Substitutions in a nanobody against a PD(D/E)XK endonuclease domain

The target is a PD(D/E)XK endonuclease domain-containing protein from Paenibacillus apiarius.

Target sequence: MSLSQELQIGKAGEHLVCCDLITKGISAFLADQGLPYDVVIDDGVVGLKRVSVKTCTKKGSYGKAKEVYRFSLRSAKGACRAIRADSIDYVAFVFLDRRSVEYLPVSEITSPDGFLKQCIDFKSEGGTKYVIGKFSTI

Starting nanobody, numbered sequentially: EVQLVESGGGLVQAGGSLRLFCAASGFTFPKHFDAWLRQAPGKRREWVALILSSGRTYYADSVKDRFTISRDNAKNTVSLQMNSLKPEDTAIYFCARLGPYTPPLWGQGTQVTVSS

Backbone model:
């Protein structure tokens, strides 16, 4: 079985997250396949945390949304495409073209129905809630 | 409700051994992470050993080659064999389980005291 381009990009993002966290002194471990999270970390305070990794390769334009990094938070696993908020603690957003990562706690991106928002747009500069550089630490 | 209960702690002289047990009760998932962490007086809680559902293990440098984590899926227990104990191993030891769809589960902890 060969990896698709999408699977390889996702794998690259997971390794970048581990690299980013380890260089910041946070222990990080890749999770087994079949779990709703991709990385487990030790935050040094309350213990182990579950991290889902989402990777975007470049900016794009989507209708009126110009020059954004768009992340789909839908699960690629199982029949249910939405990710349950209680299955993870953080989402790591990988900007692969920038080799950088932003981290949001699940509480920042949960819909009232207990699932993650379906889509998050990041911009390079302010005027919006999700701006690159603002969430670079856990 | 699912609970984790640690046991096996106690007082031991330096160079001795102890085996900790963590019993999980209630509903279980087929895939999870199990871990032992410890907190010494005045220090942050630190991870000690992890075991993945695949059986792969990781150890903190401070305990490598002295401690062994193992899991018995039939009994739903996780254990930590601690050999060549040092006074700096004195801490409250906690087990933790990260499941696929539940918040992390934590035990209440068991005290290990290593005297010189």
């Amino acid at each position: 079985m060969s990896l698709s381009q999408e699977l390889q990009i996702g794998k690259a993002g997971e390794h970048l997250v581990c690299c980013d966290l380890i260089t910041k002194g946070i222990s990080a471990f890749l999770a087994d396949q079949g779990l709703p999270y991709d990385v487990v970390i030790d935050d040094g305070v309350v213990g182990l945390k579950r991290v889902s990794v989402k990777t975007c390769t470049k900016k794009g334009s989507y209708g009126k949304a110009k020059e954004v990094y768009r992340f789909s938070l839908r699960s690629a696993k199982g029949a249910c495409r939405a990710i349950r908020a209680d299955s993870i603690d953080y989402v790591a957003f990988v900007f692969l073209d920038r080799r950088s990562v932003e981290y949001l706690p699940v509480s920042e991106i949960t819909s009232p129905d207990g699932f993650l928002k379906q889509c998050i747009d990041f911009k390079s500069e302010g005027g919006t809630k999700y701006v690159i550089g603002k969430f670079s630490t856990i | 409700e699912v609970q984790l209960v640690e046991s096996g702690g106690g007082l031991v002289q330096a160079g001795g051994s102890l085996r900790l047990f963590c019993a999980a009760s209630g509903f279980t998932f087929p895939k999870h992470f199990d871990a032992w962490l410890r907190q010494a007086p005045g220090k942050r809680r630190e991870w000690v050993a992890l075991i993945l559902s695949s059986g792969r293990t990781y150890y903190a440098d401070s305990v490598k080659d002295r401690f062994t984590i193992s899991r018995d899926n039939a009994k739903n227990t996780v254990s930590l064999q601690m050999n060549s104990l040092k006074p700096e191993d004195t801490a409250i030891y906690f087990c933790a389980r990260l499941g696929p769809y539940t918040p992390p589960l934590w035990g209440q902890g068991t005290q290990v005291t290593v005297s010189s």

All structures and outcomes here are computed, with no binding measurements behind them.

1. Q: Does Ser53→Lys enhance predicted binding? In the binder's CDR2, Ser53 hydrogen-bonds to target Asp32 through its backbone and hydroxyl. A: No, it greatly reduces predicted binding, and the starting design remains the running best. The candidate has no reliable docked position. Lysine might seem a natural partner for aspartate, but its long chain probably cannot reproduce serine's close-range bonding.

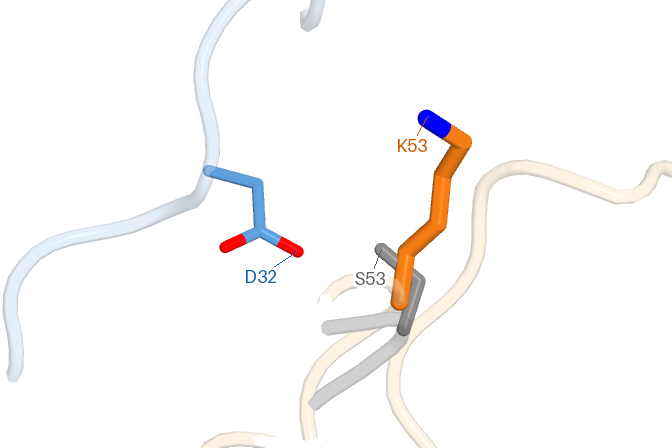
Ser53→Lys beside target Asp32, with the old side chain gray, the new one orange and target residues blue. Throughout, dashed lines are the polar contacts of just the one model drawn; a bond that most other predictions lack is treated as absent in the text.

2. Q: Estimate whether Leu50→Ala + Leu98→Glu improves, impairs or maintains binding. Binder Leu50 rests on target Phe29. Leu98, in CDR3, lies against target Val40, Leu48 and Arg50, with a backbone hydrogen bond to Tyr37. A: Predicted to impair it severely, so the pair is dropped. No dependable complex emerges. Alanine offers less surface to Phe29, and glutamate brings charge to a largely nonpolar patch; either could be responsible.

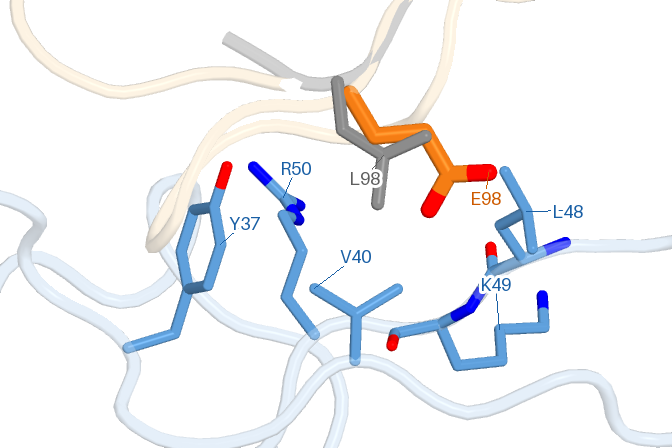
Leu98→Glu overlaid on the earlier design's pose, with target Tyr37, Val40, Leu48 and Arg50.

3. Q: What does Phe33→Asn do to affinity? Phe33, in the binder's CDR1, touches target Val40. A: It lowers predicted affinity and is not kept. The binder's placement becomes uncertain. Exchanging a large ring for a small amide may remove nonpolar contact that this version of the interface cannot spare.

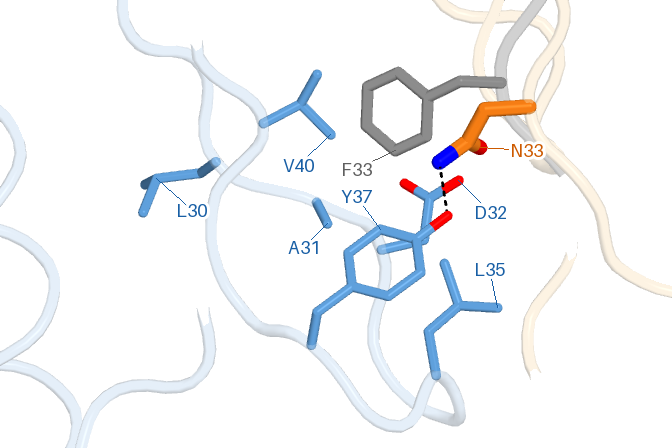
Phe33→Asn near target Ala31, Leu35, Tyr37 and Val40.

4. Q: Does Tyr101→Phe + Pro104→Leu enhance binding? Both lie in the binder's CDR3, where Tyr101 grazes target Arg84, Asp86 and Ser87, and Pro104 brushes Leu48 and Arg50. A: No, predicted binding falls, and the running best stands. The candidate cannot be placed with confidence, and such light original contacts do not explain why. The lost hydroxyl or the lost rigidity of proline could matter.

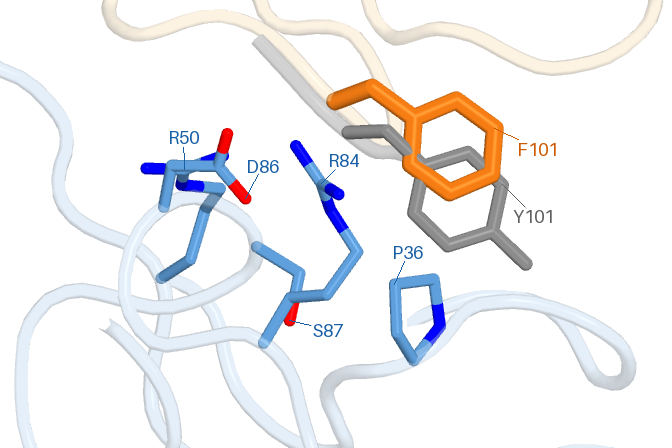
Tyr101→Phe near target Arg84, Asp86 and Ser87.

5. Q: Would Leu52→Arg + Gly99→Leu + Thr102→Gln improve, impair or maintain binding? Binder Leu52 leans on target Asp32, Gly99 skims Tyr37 and Arg50, and the Thr102 backbone hydrogen-bonds to Arg50. A: It likely impairs binding, and none of these is retained. The model offers no trustworthy arrangement. Every substitution lengthens or adds a side chain near the target, so crowding is plausible, though it cannot be traced to one position.

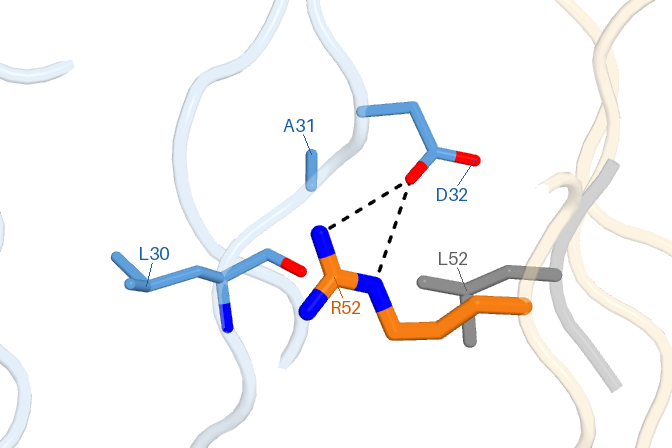
Leu52→Arg beside target Leu30, Ala31 and Asp32.

6. Q: What does Leu98→Lys do to affinity? The binder's leucine sits against target Val40, Leu48 and Arg50, its backbone bonded to Tyr37. A: It lowers predicted affinity sharply and is discarded. No convincing binding mode remains. With charges of either sign now appearing in poor candidates, the site probably needs a nonpolar side chain. Lysine may also be repelled by target Arg50.

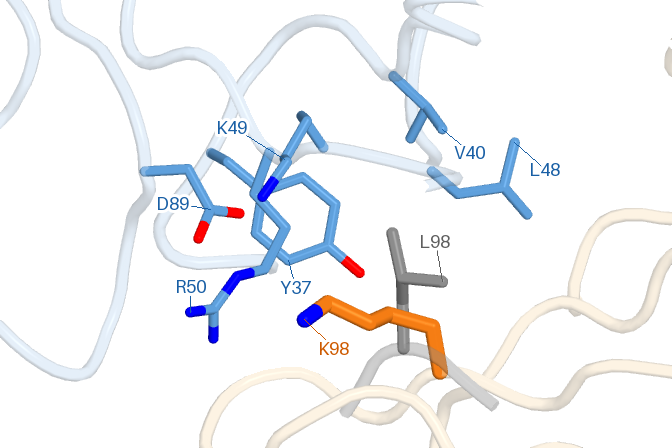
Leu98→Lys among target Tyr37, Val40, Leu48 and Arg50.

7. Q: Does Gly99→Phe enhance binding? Binder Gly99 makes only glancing contact with target Tyr37 and Arg50. A: No, predicted binding is far weaker, so glycine stays. The docking is unresolved. A residue with little contact can still matter: glycine may permit a tight turn or a close approach that larger residues prevent, which would also fit the Leu99 candidate.

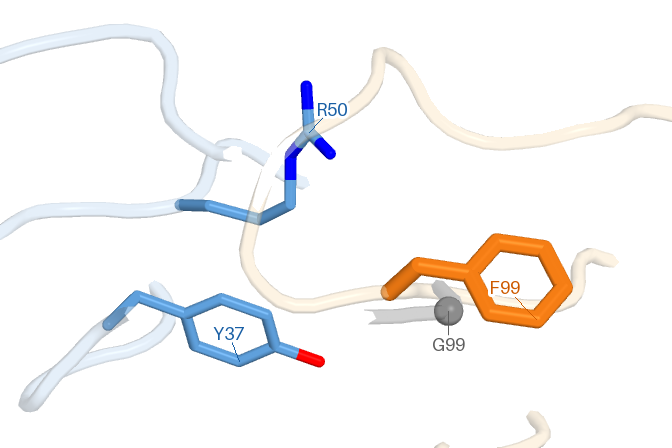
Gly99→Phe overlaid on the earlier design's pose, with target Tyr37 and Arg50.

8. Q: Estimate the effect of Leu52→Ile + Leu98→Ser + Tyr101→Arg on binding. Binder Leu52 touches target Asp32, Leu98 covers Val40, Leu48 and Arg50 while bonding to Tyr37, and Tyr101 lightly meets Arg84, Asp86 and Ser87. A: Likely a severe impairment, leaving the starting design in place. The complex is again ill-defined. Small, polar serine at 98 is a reasonable suspect, but the other substitutions may contribute.

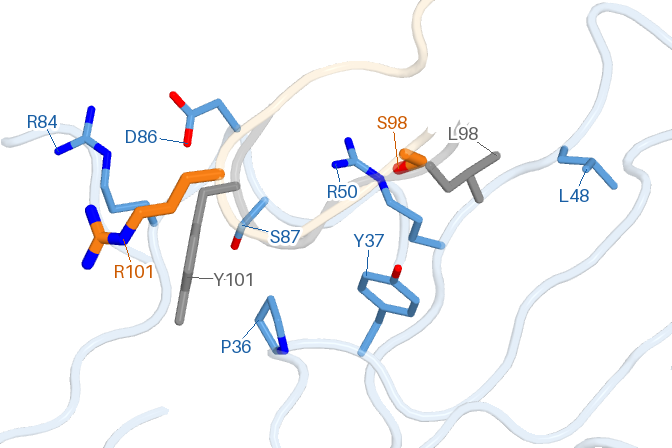
Tyr101→Arg and Leu98→Ser with target Tyr37, Leu48, Arg50, Arg84 and Asp86.

9. Q: What does Thr102→Asp + Pro104→Ile do to affinity? The backbone of binder Thr102 hydrogen-bonds to target Arg50, while Pro104 only brushes Leu48 and Arg50. A: It raises predicted affinity, and this becomes the running best. Asp102 forms a salt bridge with target Arg50 and lies against Asp86, their backbones hydrogen-bonded. Ile104 settles against Arg50. Elsewhere, binder Phe33 reaches target Phe29, and binder Arg44 bonds to the backbone of target Gly44. Arginine has a charged tip on a hydrocarbon stem, so an acid and a nonpolar neighbor plausibly suit it, though their shares are not separated here.

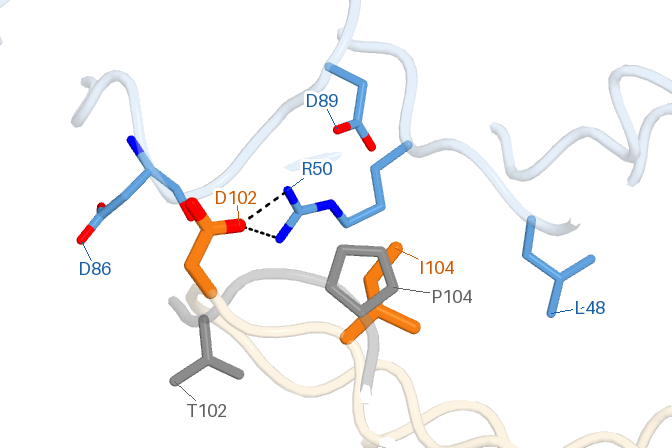
Thr102→Asp and Pro104→Ile around target Leu48, Arg50 and Asp86.

10. Q: Does Phe33→Asn + Asp102→Thr enhance binding? Binder Phe33 now touches target Phe29 and Val40, and Asp102 engages Arg50 and Asp86. A: No, predicted binding is about the same, and the running best is unchanged. Asn33 hydrogen-bonds to target Tyr37, Thr102 regains its backbone bond to Arg50, and binder Trp47 loses target Ser27. This sequence differs from candidate 3 only by Ile104, which suggests that isoleucine supports the interface enough to accommodate Asn33, even without the salt bridge.

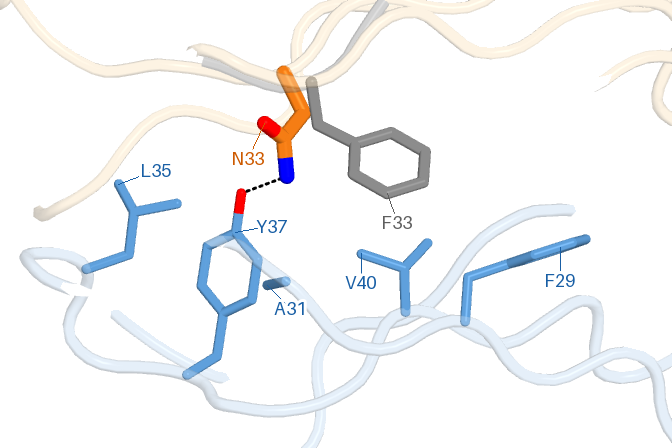
Phe33→Asn with target Phe29, Leu35, Tyr37 and Val40.

11. Q: Would Ile104→Ser improve, impair or maintain binding? Binder Ile104 lies against target Arg50. A: It likely impairs binding, so isoleucine stays. Ser104 instead touches target Gly47 and Leu48 and hydrogen-bonds to the Leu48 backbone. Binder Phe33 loses target Phe29, and binder Leu37 loses Leu48. The new hydrogen bond apparently cannot replace isoleucine's packing. Given the Leu104 candidate, however, nonpolar character alone may not suffice.

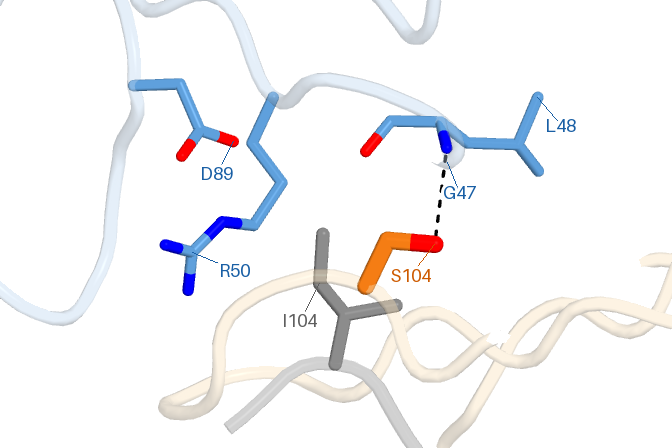
Ile104→Ser beside target Gly47, Leu48 and Arg50.

12. Q: What does Leu98→His do to affinity? Binder Leu98 still contacts target Val40, Leu48 and Arg50, with its backbone bond to Tyr37. A: It lowers predicted affinity greatly and is set aside. No credible complex forms in the model. Histidine is near leucine in size but flat and polar. Like the glutamate, lysine and serine candidates, it points to a need for aliphatic packing here.

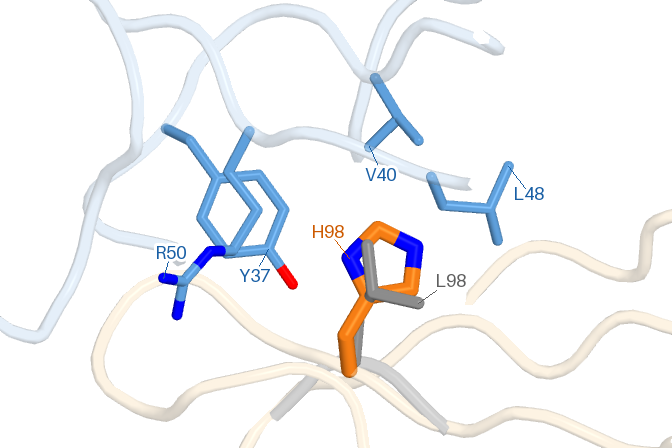
Leu98→His overlaid on the earlier design's pose, with target Tyr37, Val40, Leu48 and Arg50.

13. Q: Does Ala35→Arg + Leu52→Phe enhance binding? Binder Ala35 just reaches target Leu48, and Leu52 rests on Asp32. A: No, predicted binding drops steeply, and neither is kept. Arg35 presses on target Leu48, Phe52 spreads over Ala31, Asp32 and Leu35, and binder Arg56 bonds to the Leu30 and Ala31 backbones. Meanwhile binder Lys31, Phe33 and Leu37 lose their holds on target Gln33, Phe29 and Leu48, respectively. The added bulk may displace better contacts, or arginine's charge may be costly beside a leucine.

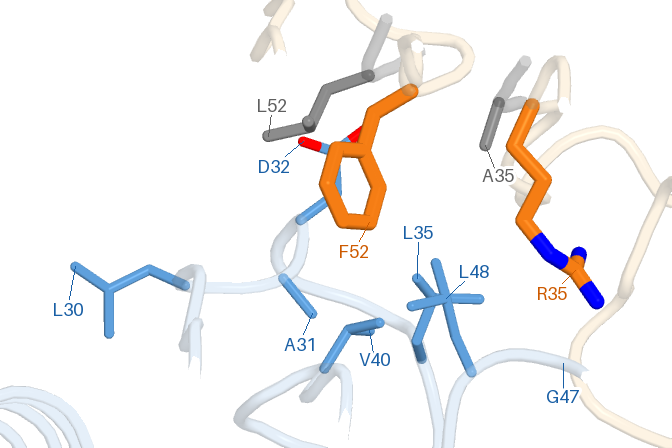
Leu52→Phe and Ala35→Arg with target Ala31, Asp32, Leu35 and Leu48.

14. Q: Estimate whether Phe33→Tyr improves, impairs or maintains binding. The binder's ring touches target Phe29 and Val40. A: Predicted to impair it severely, so the running best holds. The binder has no well-supported position. Only a hydroxyl is added, and since the smaller polar Asn33 can be tolerated, lack of room seems a better explanation than polarity alone.

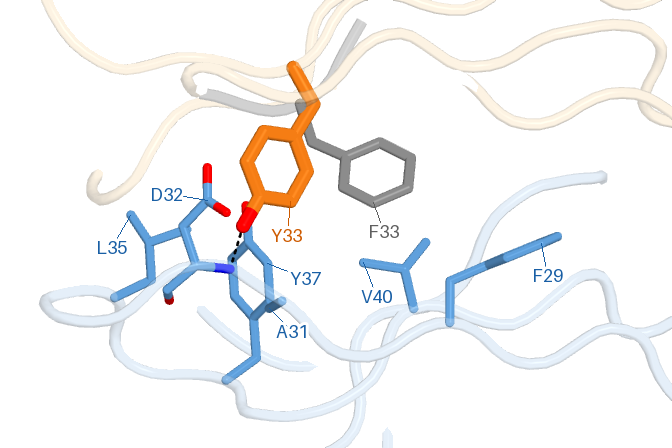
Phe33→Tyr among target Phe29, Ala31, Leu35, Tyr37 and Val40.

15. Q: What does Phe33→Ile do to affinity? Binder Phe33 contacts target Phe29 and Val40. A: It raises predicted affinity and gives a new running best. Ile33 nestles against target Ala31 and Leu35, and binder Pro100 also reaches Leu35. The gain comes even though binder Asp102 trades its salt bridge and Asp86 backbone bond for a backbone bond to Arg50. Isoleucine probably fits this tight site better than a ring while keeping the nonpolar surface that asparagine lacks.

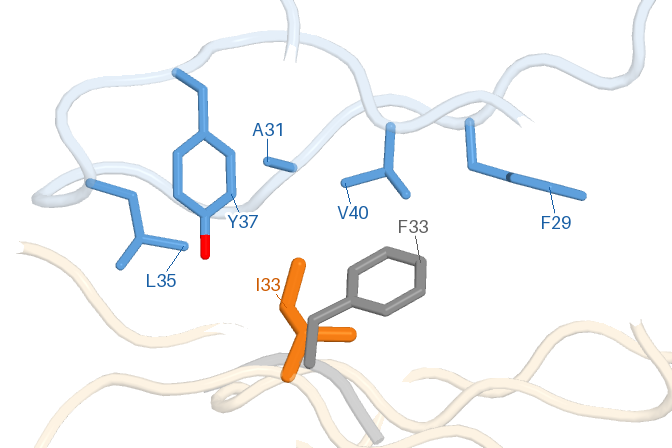
Phe33→Ile among target Phe29, Ala31, Leu35, Tyr37 and Val40.

16. Q: Does Lys31→Asn + His32→Tyr + Leu50→Thr enhance binding? Binder Lys31 touches target Gly34 and hydrogen-bonds to the Gln33 backbone, His32 has no lasting target contact, and Leu50 rests on Phe29. A: Yes, predicted binding improves, and all are carried forward. Asn31 keeps the Gln33 bond and touches target Leu35, Thr50 still meets Phe29, and Tyr32 makes no lasting contact. Binder Ile33 extends to target Phe29 and Tyr37, and Trp47 to Leu48, although hydrogen bonds from Trp47 and the Leu98 and Asp102 backbones disappear. Smaller side chains may allow closer seating, but no single substitution can be credited.

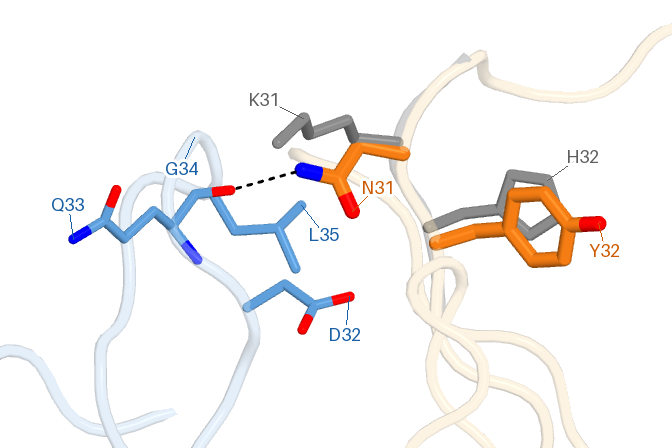
Lys31→Asn and His32→Tyr near target Asp32, Gln33, Gly34 and Leu35.

The best design overall is candidate 16, which carries Lys31→Asn + His32→Tyr + Phe33→Ile + Leu50→Thr + Thr102→Asp + Pro104→Ile. It is predicted to bind far better than the start, with a confidently modelled interface.

Final sequence: EVQLVESGGGLVQAGGSLRLFCAASGFTFPNYIDAWLRQAPGKRREWVATILSSGRTYYADSVKDRFTISRDNAKNTVSLQMNSLKPEDTAIYFCARLGPYDPILWGQGTQVTVSS

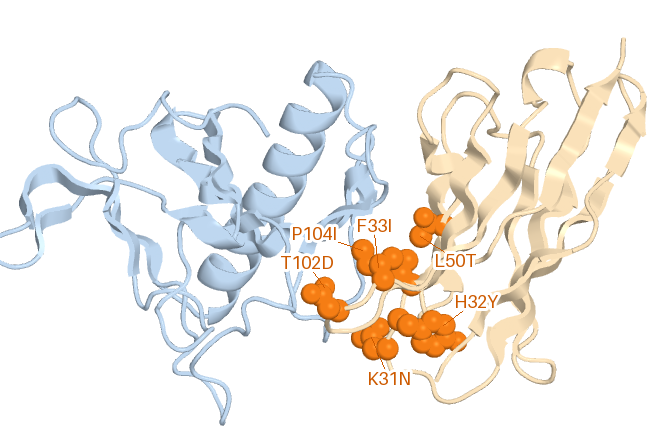
The final complex, with the target pale blue, the binder pale orange and side chains that differ from the start as orange spheres.

Against this target, the predictions favor well-fitted nonpolar packing. Binder Leu98 covers target Val40 and Leu48, compact Ile33 sits among Phe29, Ala31, Leu35 and Tyr37, and Trp47, Thr50 and Tyr58 gather around Phe29. Small polar residues suit the rim: binder Ser53 and Ser54 bond to target Asp32, and Asn31 to the Gln33 backbone. In CDR3, Gly99 bonds through its backbone to target Tyr37, and Asp102 pairs with Arg50 in the final model, though that salt bridge appears dispensable. Isoleucine is preferred to serine at 104, even though its direct contact is not prominent in the final complex.

The predictions disfavor polar or charged residues at binder position 98, bulk at 99, tyrosine at 33, lysine at 53, and arginine at 35 combined with phenylalanine at 52.